# A nanobody against a Nonomuraea anti-sigma factor antagonist

The starting design is a single-domain antibody (VHH) modelled against an anti-sigma factor antagonist from Nonomuraea. All structures and binding outcomes here come from computer prediction, and none is an experimental measurement. Residues are numbered sequentially along each chain, without an antibody numbering scheme.

Target sequence: MGSVDRTGFSWVVTQSDDAAVMSVMGELDLASVIEFRRGLGQAMANPTPPLVIVDLAAVDFCDSSGLNTLIWAANTVEAAHGHLVLSGTQPRLTRLLRMTGLHKRFRTCESVAAASELLSSPDR

Starting nanobody: DVQLQASGGGSVQAGGSLRLSCVASQNWPWTFPQGWYRQVPGSQRERVALIAAEMVNVAGSVEGRFTISRDNAKNSIYLQMNNLKPEDSAVYYCRAFRTGLYWGQGTQVTVSS

Computed backbone of the complex, before any changes:
Amino acid sequence: MGSVDRTGFSWVVTQSDDAAVMSVMGELDLASVIEFRRGLGQAMANPTPPLVIVDLAAVDFCDSSGLNTLIWAANTVEAAHGHLVLSGTQPRLTRLLRMTGLHKRFRTCESVAAASELLSSPDR
Amino acid sequence: DVQLQASGGGSVQAGGSLRLSCVASQNWPWTFPQGWYRQVPGSQRERVALIAAEMVNVAGSVEGRFTISRDNAKNSIYLQMNNLKPEDSAVYYCRAFRTGLYWGQGTQVTVSS
């Protein structure tokens, strides 16, 4: 299940163990907000409560609108009593999260496999 | 650990075509993003084309000219480059986004006017 074709932003949602994996590709900015929100809706549809991995390994640009969109995603999943983990942030995005203090807002893992294991743990 | 090897680069005149190949050393989940980046000396690597499951993401600068494809049985992805322009000259790298940021050896594409 995936986004419509676009040159700057795409997504696909799959399952890994108990979690939905939203793999995001390209640029996370103002132009991608609507499609990102549609993808998150798909990722939250199963399971219930939602367990969502946002795989950012293929995101090579993220600005303040992109960060706001990630904050929105975490808030939305948590409001549905779920858990959201980010995985695979590239070095520039990792630095951006640290500079803004948002690294404390999100749980992050190096890979989808690590995120899936975290979300399957009894100690979530 | 996944090893990636890009090949198929070379020199071609503007308007020509090339086909790049990238082979992974291990089974690579087809649902995870895989694809091509390129780099001109002194610039950062830029996205060219990615594929994940049935979804394709192609950069605007090459849309309509470049096509990405995947052969899961061979653990390979391909980049068909048509109507090449001098600005397409770069080192092309393939990448698979399973376990972090690994860049294999690139393959040089040189397009002369």
């Amino acid at each position: 299940m995936g986004s419509v074709d676009r040159t700057g932003f795409s997504w696909v949602v799959t399952q890994s163990d108990d979690a939905a994996v939203m793999s995001v590709m390209g640029e996370l900015d103002l132009a991608s907000v609507i499609e990102f929100r549609r993808g998150l809706g798909q990722a939250m549809a199963n399971p219930t409560p939602p367990l969502v991995i946002v795989d950012l390994a293929a995101v090579d640009f993220c600005d303040s609108s992109g960060l706001n969109t990630l904050i929105w995603a975490a808030n939305t999943v948590e409001a549905a009593h779920g858990h959201l983990v980010l995985s695979g942030t590239q070095p520039r995005l990792t630095r951006l999260l640290r500079m803004t203090g948002l690294h404390k807002r999100f749980r992050t893992c190096e890979s989808v496999a690590a995120a899936s294991e975290l979300l399957s743990s009894p100690d979530r | 650990d996944v090893q990636l090897q890009a090949s198929g680069g070379g020199s071609v005149q503007a308007g020509g075509s090339l086909r790049l190949s990238c082979v992974a050393s291990q089974n690579w989940p087809w649902t995870f993003p895989q694809g091509w980046y390129r780099q001109v000396p002194g610039s950062q690597r830029e996205r060219v084309a990615l594929i994940a499951a049935e979804m394709v993401n192609v950069a605007g600068s090459v849309e309509g000219r470049f096509t990405i494809s995947r052969d899961n049985a061979k653990n390979s992805i391909y980049l068909q480059m048509n109507n090449l322009k001098p600005e397409d000259s770069a080192v092309y790298y393939c990448r698979a986004f399973r376990t972090g940021l690994y860049w294999g050896q690139g393959t040089q594409v040189t397009v002369s006017s």

The nanobody lies across several target strands and their neighbouring loops. In CDR1, Thr31 touches target Thr14, Phe32 meets Val112, and Pro33 rests on Ser23, Met25 and Ala58. The CDR2 residues Leu50, Ala52, Met55 and Asn57 gather around target Met25. Met55 also reaches Gly2, Ser3 and Ser10, and Asn57 hydrogen-bonds to Ser10.

In CDR3, Phe97 covers target Ala57 and Ala58, while Leu101 lies against Gln90 and Pro91. Framework Arg47 touches target Gly26 and forms salt bridges with Glu27 and Asp60.

Each step makes a mutation in the working design, the best nanobody up to that point, and is compared with it.

## 1. p.Phe97Tyr

This CDR3 mutation is predicted to impair binding. Phe97 lays its ring over target Ala57 and Ala58, whereas the tyrosine variant has no dependable placement on the target. The added hydroxyl may be hard to accommodate beside two alanines, whose side chains cannot hydrogen-bond. Phe97 stays.

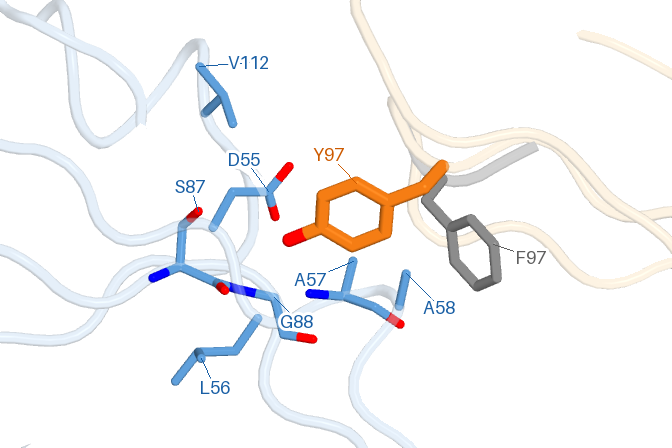
p.Phe97Tyr laid onto the earlier design's pose near target Asp55, Ala57 and Ala58, with the old side chain gray, the new one orange and target residues blue. Each close-up shows one of several predicted models, with close polar atoms joined by dashes; some don't hold up in repeat predictions, and the text doesn't count them.

## 2. p.Thr31Phe

With phenylalanine at position 31 in CDR1, predicted binding is weaker. The original threonine sits against Thr14 on a target strand. After the mutation the modelled binding mode is uncertain, perhaps because a large nonpolar ring suits this small, partly polar contact poorly. The working design keeps Thr31.

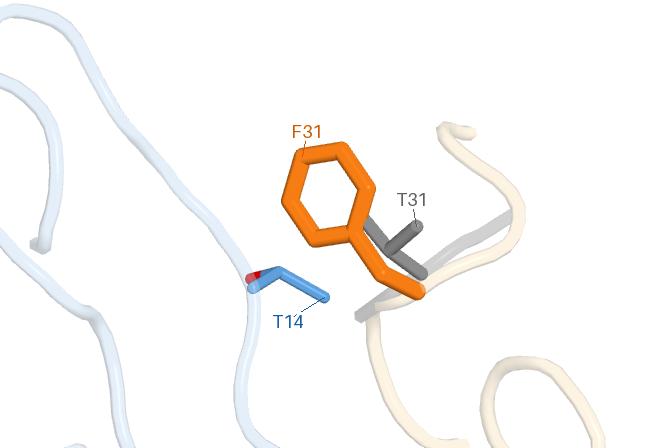
p.Thr31Phe beside target Thr14.

## 3. p.Ala52Leu

Replacing Ala52 in CDR2 with leucine is predicted to impair binding. The alanine methyl touches target Met25, and the leucine variant yields no reliable complex. Leucine is chemically a good partner for methionine, so the likelier problem is space, with several binder residues already clustered there. Ala52 is retained.

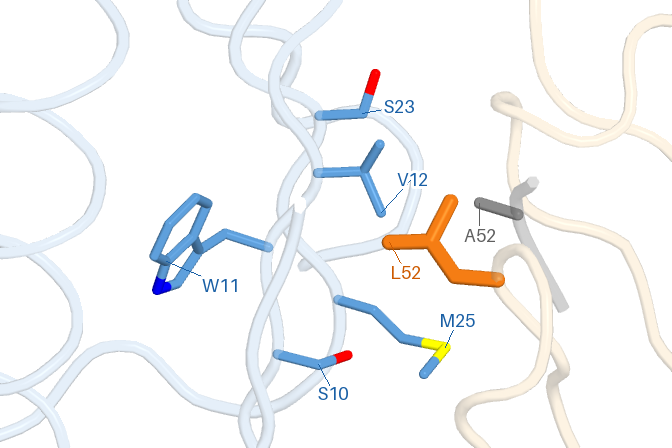
p.Ala52Leu among target Ser10, Val12, Ser23 and Met25.

## 4. p.Ala53Lys

Predicted binding is weaker when the next CDR2 residue, Ala53, becomes lysine. Alanine only grazes target Val12, and the lysine variant cannot be placed with confidence. So faint a contact explains little, though a long, charged side chain may be unwelcome beside a nonpolar valine. The mutation is dropped.

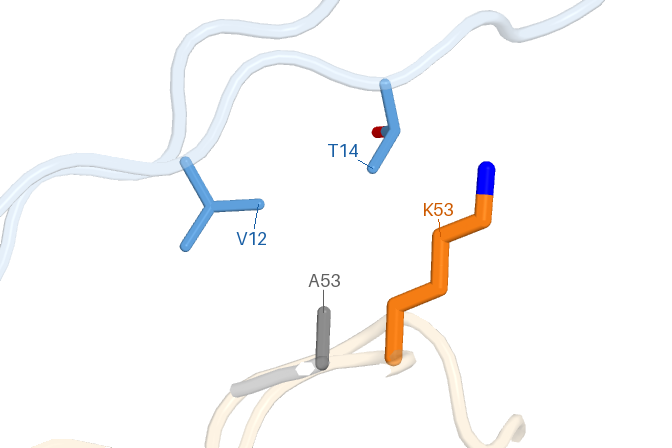
p.Ala53Lys near target Val12 and Thr14.

## 5. p.Leu101Ser

Serine in place of CDR3 Leu101 is predicted to impair binding. Leucine offers a nonpolar surface to target Gln90 and Pro91, which a short, polar serine would struggle to cover. That loss may be why the variant has no well-defined docking position. Leu101 remains.

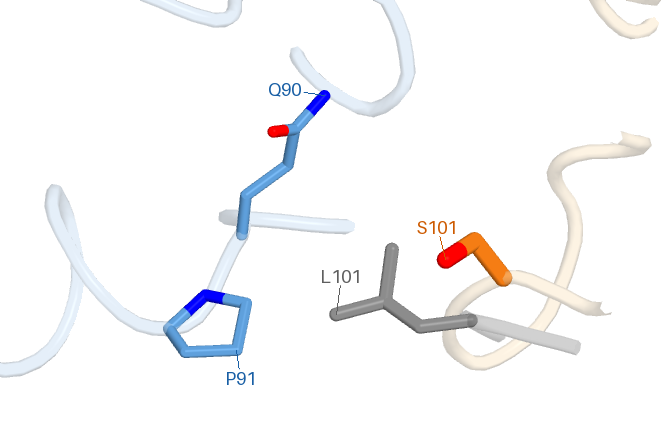
p.Leu101Ser next to target Gln90 and Pro91.

## 6. p.Arg95Gly

Removing the side chain of Arg95 in CDR3 leaves predicted binding weaker. The arginine makes only marginal contact with target Gln90, yet the modelled complex is unreliable without it. The contacts do not account for this; one possibility is that glycine loosens the base of the loop carrying Phe97. Arg95 is kept.

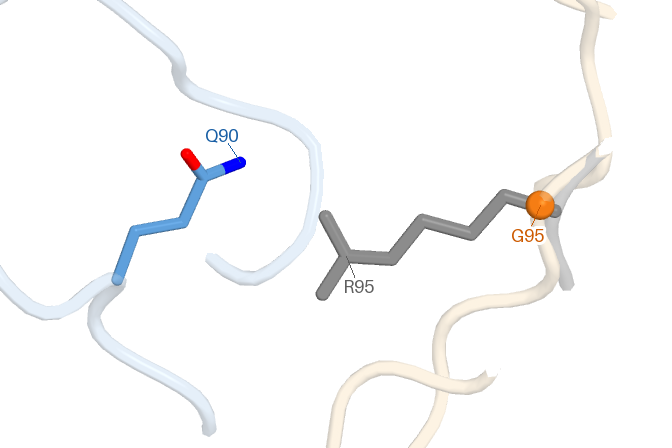
p.Arg95Gly laid onto the earlier design's pose, near target Gln90.

## 7. p.Thr31Ile

Isoleucine at position 31 is predicted to impair binding. It keeps threonine's branched shape, but the contact with target Thr14 gives way to an uncertain arrangement of the two proteins. Both isoleucine and phenylalanine add bulk and remove a hydroxyl, so either size or polarity could matter here. Thr31 stays.

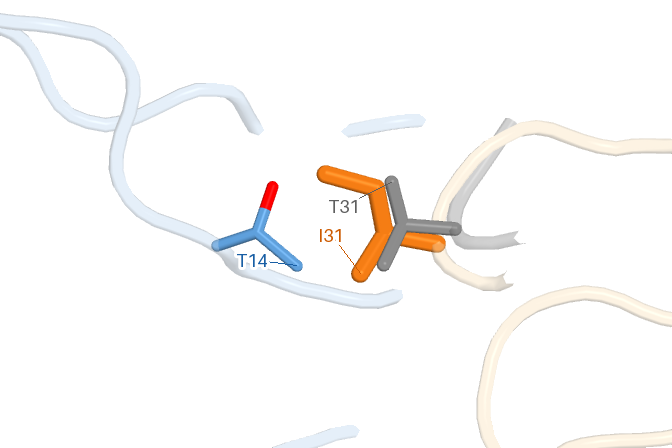
p.Thr31Ile beside target Thr14.

## 8. p.Phe97His

When Phe97 becomes histidine, predicted binding is weaker. The phenyl ring's contact with target Ala57 and Ala58 is not replaced by any trustworthy fit. Histidine is smaller than phenylalanine and tyrosine is larger, but both bring polar atoms, which suggests that this patch prefers a nonpolar ring. The working design is unchanged.

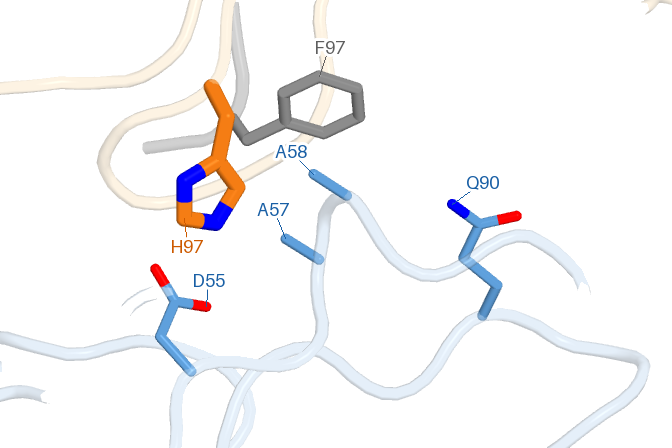
p.Phe97His with target Asp55, Ala57, Ala58 and Gln90.

## 9. p.Pro33Tyr

Exchanging CDR1 Pro33 for tyrosine is predicted to impair binding. Proline nestles against target Ser23, Met25 and Ala58, while the tyrosine variant finds no convincing position. The large ring may crowd this spot, and losing proline's backbone constraint could also alter the loop. Pro33 is retained.

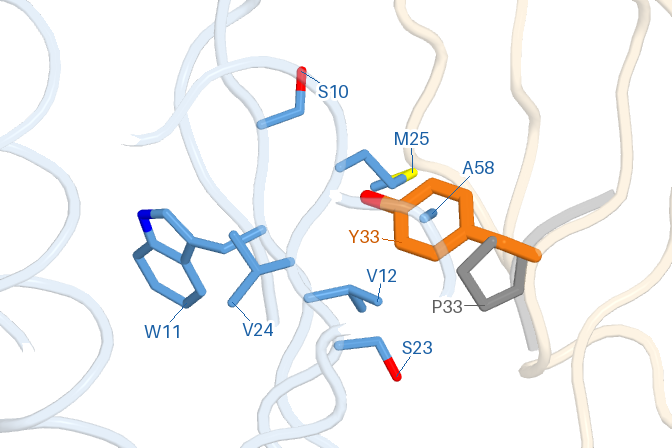
p.Pro33Tyr laid onto the earlier design's pose, near target Val12, Ser23, Met25 and Ala58.

## 10. p.Phe32Arg

With arginine replacing Phe32 in CDR1, predicted binding is much stronger. Both side chains touch Val112 on a target helix, so that contact alone does not explain the gain. Arginine can rest its hydrocarbon stem on valine while carrying a positive charge, which may suit a site with target Asp55 nearby. The Arg32 variant becomes the working design.

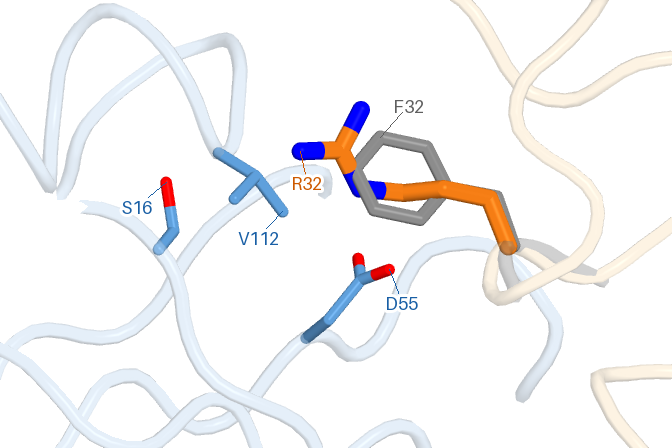
p.Phe32Arg with target Ser16, Asp55 and Val112.

## 11. p.Phe97Tyr

In the Arg32 background, tyrosine at position 97 is predicted to impair binding severely. Phe97 still covers target Ala57 and Ala58, and adding the hydroxyl again leaves the binding mode unresolved. The drop may be larger than in step 1 simply because this working design has more to lose. Phe97 stays.

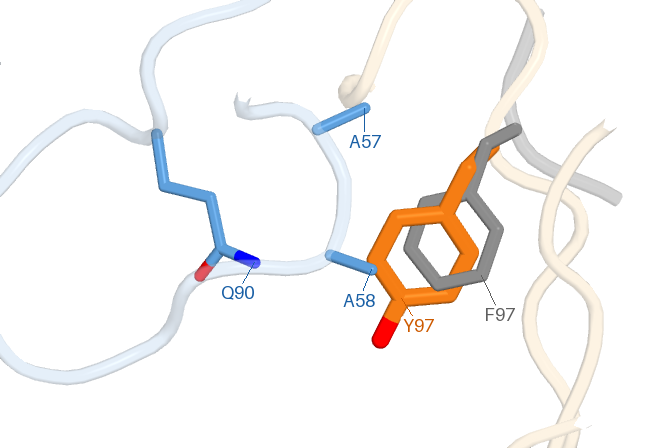
p.Phe97Tyr near target Ala57, Ala58 and Gln90.

## 12. p.Ala52Leu

Leucine at position 52, now alongside Arg32, makes predicted binding much weaker. Alanine touches target Met25 as before, and the leucine variant again lacks a credible fit. The gain in CDR1 apparently does not compensate for extra bulk in this part of CDR2. The working design keeps Ala52.

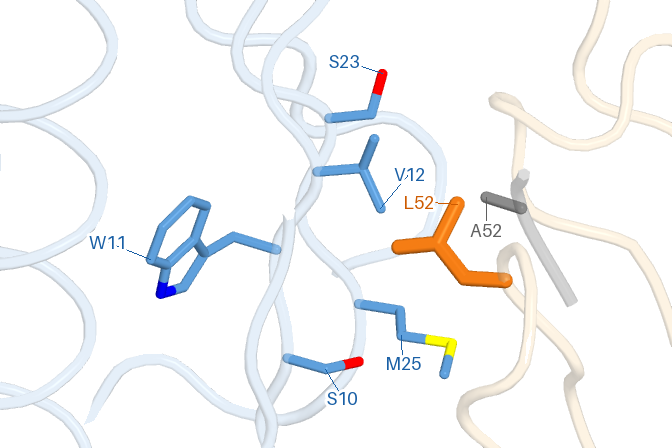
p.Ala52Leu among target Ser10, Trp11, Val12, Ser23 and Met25.

## 13. p.Pro33Leu

Changing Pro33 to leucine is predicted to impair binding substantially. In the working design, proline lies against target Ser23 and Ala58; with leucine, the nanobody's position is in doubt. Nonpolar character alone seems insufficient, pointing to proline's compact shape or its hold on the backbone. The mutation is discarded.

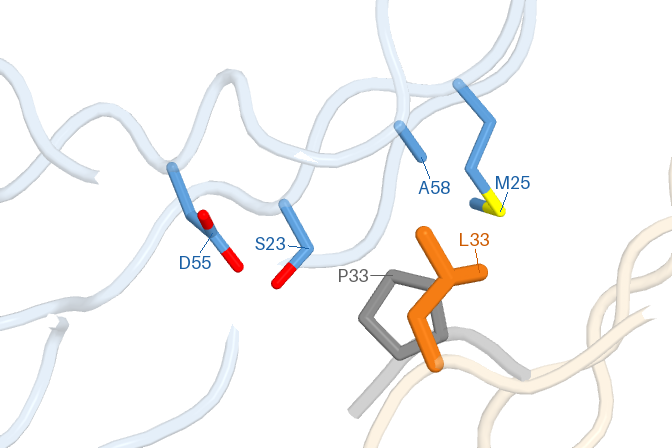
p.Pro33Leu laid onto the earlier design's pose, near target Ser23, Met25, Asp55 and Ala58.

## 14. p.Pro33Tyr

Predicted binding is far weaker with tyrosine at position 33 next to Arg32. Proline's contacts with target Ser23 and Ala58 give way to a complex that cannot be modelled reliably. Tyrosine and leucine both enlarge the side chain and free the backbone, so these steps cannot separate the two effects. Pro33 remains.

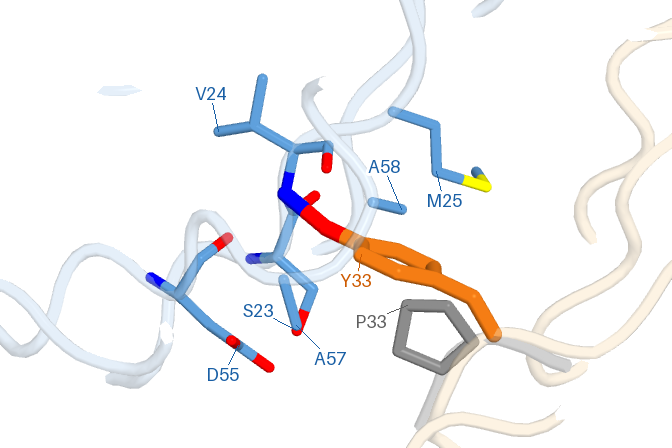
p.Pro33Tyr with target Ser23, Met25, Asp55, Ala57 and Ala58.

## 15. p.Thr99Ser

Trimming CDR3 Thr99 to serine is predicted to impair binding sharply. Threonine has no consistent target contact in the working design, whereas serine touches target Glu110. The contacts therefore do not explain the loss, and gaining one is no guarantee of a better design. Threonine's branched side chain may help shape the loop, and it is kept.

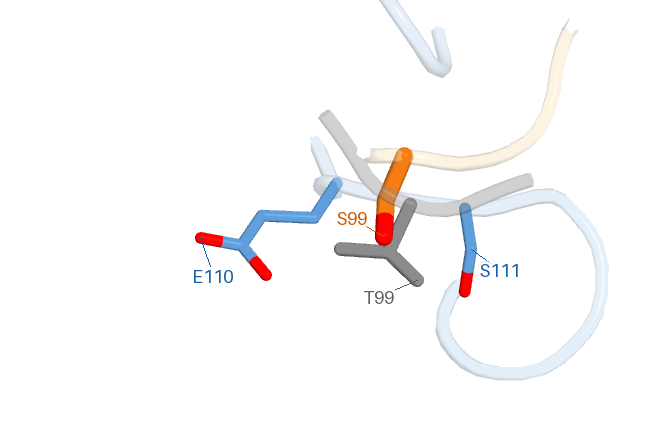
p.Thr99Ser beside target Glu110 and Ser111.

## 16. p.Arg32Thr

Threonine in place of Arg32 gives weaker predicted binding. Arginine reaches target Val112, but the shorter threonine makes no lasting contact with the target. Since phenylalanine also reaches that valine yet fares much worse than arginine, the position probably benefits from length combined with positive charge. Arg32 is retained.

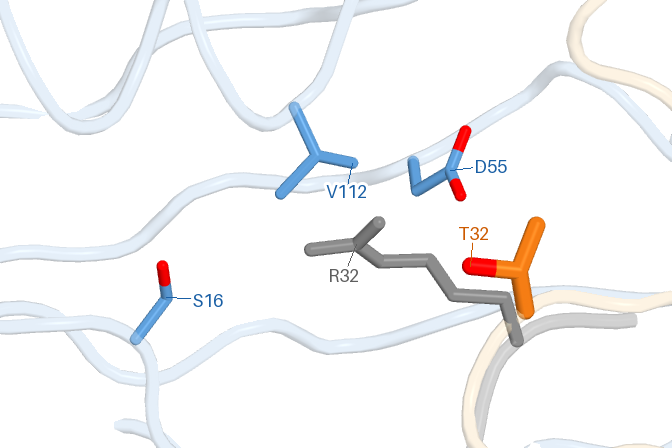
p.Arg32Thr with target Ser16, Asp55 and Val112.

## 17. p.Ala59Lys

Lysine at position 59 in CDR2 leaves predicted binding essentially unchanged. Alanine just brushes Thr7 in a target loop, and lysine has no persistent partner. This position probably lies at the rim of the interface, where a charged side chain can point into solvent. With no clear gain, Ala59 stays.

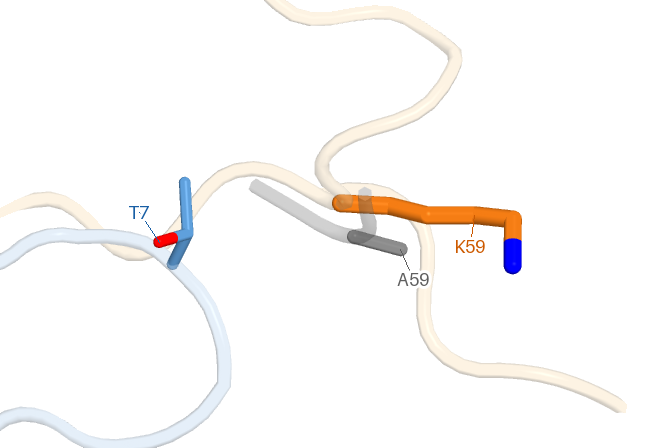
p.Ala59Lys near target Thr7.

## 18. p.Ala52Ile

Isoleucine at position 52 is predicted to impair binding greatly. Alanine fits against target Met25, while the isoleucine variant has no secure placement. Leucine and isoleucine branch at different points but are the same size, so their shared outcome supports a limit on volume here. The working design keeps Ala52.

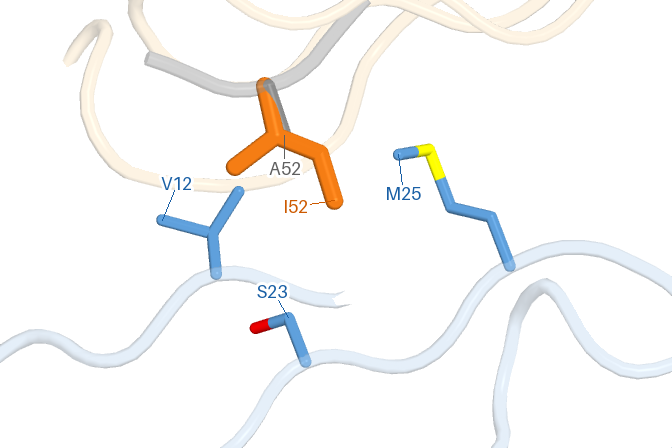
p.Ala52Ile with target Val12, Ser23 and Met25.

## 19. p.Met55Val

Replacing the binder's Met55 in CDR2 with valine is predicted to improve binding. Methionine stretches across target Gly2, Ser3, Ser10 and Met25. Valine keeps Gly2, gives up the others and picks up Val12, while the binder's Asn57 also loses touch with target Met25.

A compact side chain meeting a nonpolar strand residue may serve better than a flexible one spread over a partly polar surface. The Val55 variant becomes the working design.

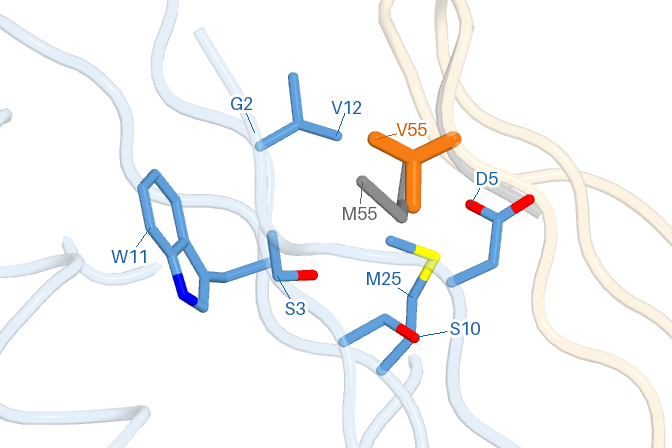
p.Met55Val among target Gly2, Ser3, Ser10, Val12 and Met25.

## The resulting design

The best design overall carries p.Phe32Arg and p.Met55Val. Its predicted binding is much stronger than that of the starting nanobody, and its interface is modelled with confidence.

Final nanobody: DVQLQASGGGSVQAGGSLRLSCVASQNWPWTRPQGWYRQVPGSQRERVALIAAEVVNVAGSVEGRFTISRDNAKNSIYLQMNNLKPEDSAVYYCRAFRTGLYWGQGTQVTVSS

In this model, Arg32 forms a salt bridge with target Asp55 as well as touching Val112, which supports a role for its charge. Arg47 keeps its salt bridges and also hydrogen-bonds to the backbone of target Thr7. Framework Glu63 touches that same threonine, and the binder's Thr99 meets target Ser111.

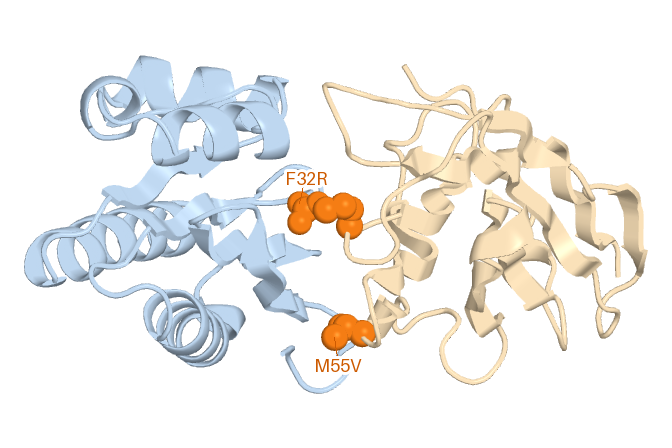
The whole final complex, with the target pale blue, the binder pale orange and the side chains that differ from the start as orange spheres.

## What this target wants from a binder

The predictions favor small binder residues around target Ser23 and Met25, namely proline at 33 and alanine at 52. They favor a nonpolar phenylalanine at 97 over target Ala57 and Ala58, a long, positively charged arginine at 32 to span Val112 and Asp55, and a compact valine at 55 against Val12.

The binder's Arg47, Leu50 and Asn57 also carry the modelled interface, pairing respectively with the acidic Glu27 and Asp60, with Met25 and with Ser10. None of them is mutated here, so their importance is inferred from contacts alone.

The predictions argue against larger side chains at binder positions 31, 33 and 52, polar rings at 97, lysine at 53, and shortening Arg32, Arg95, Thr99 or Leu101. Position 59 accepts lysine without benefit, but other residues with little target contact prove sensitive, so a sparse contact does not mark a position as free to change.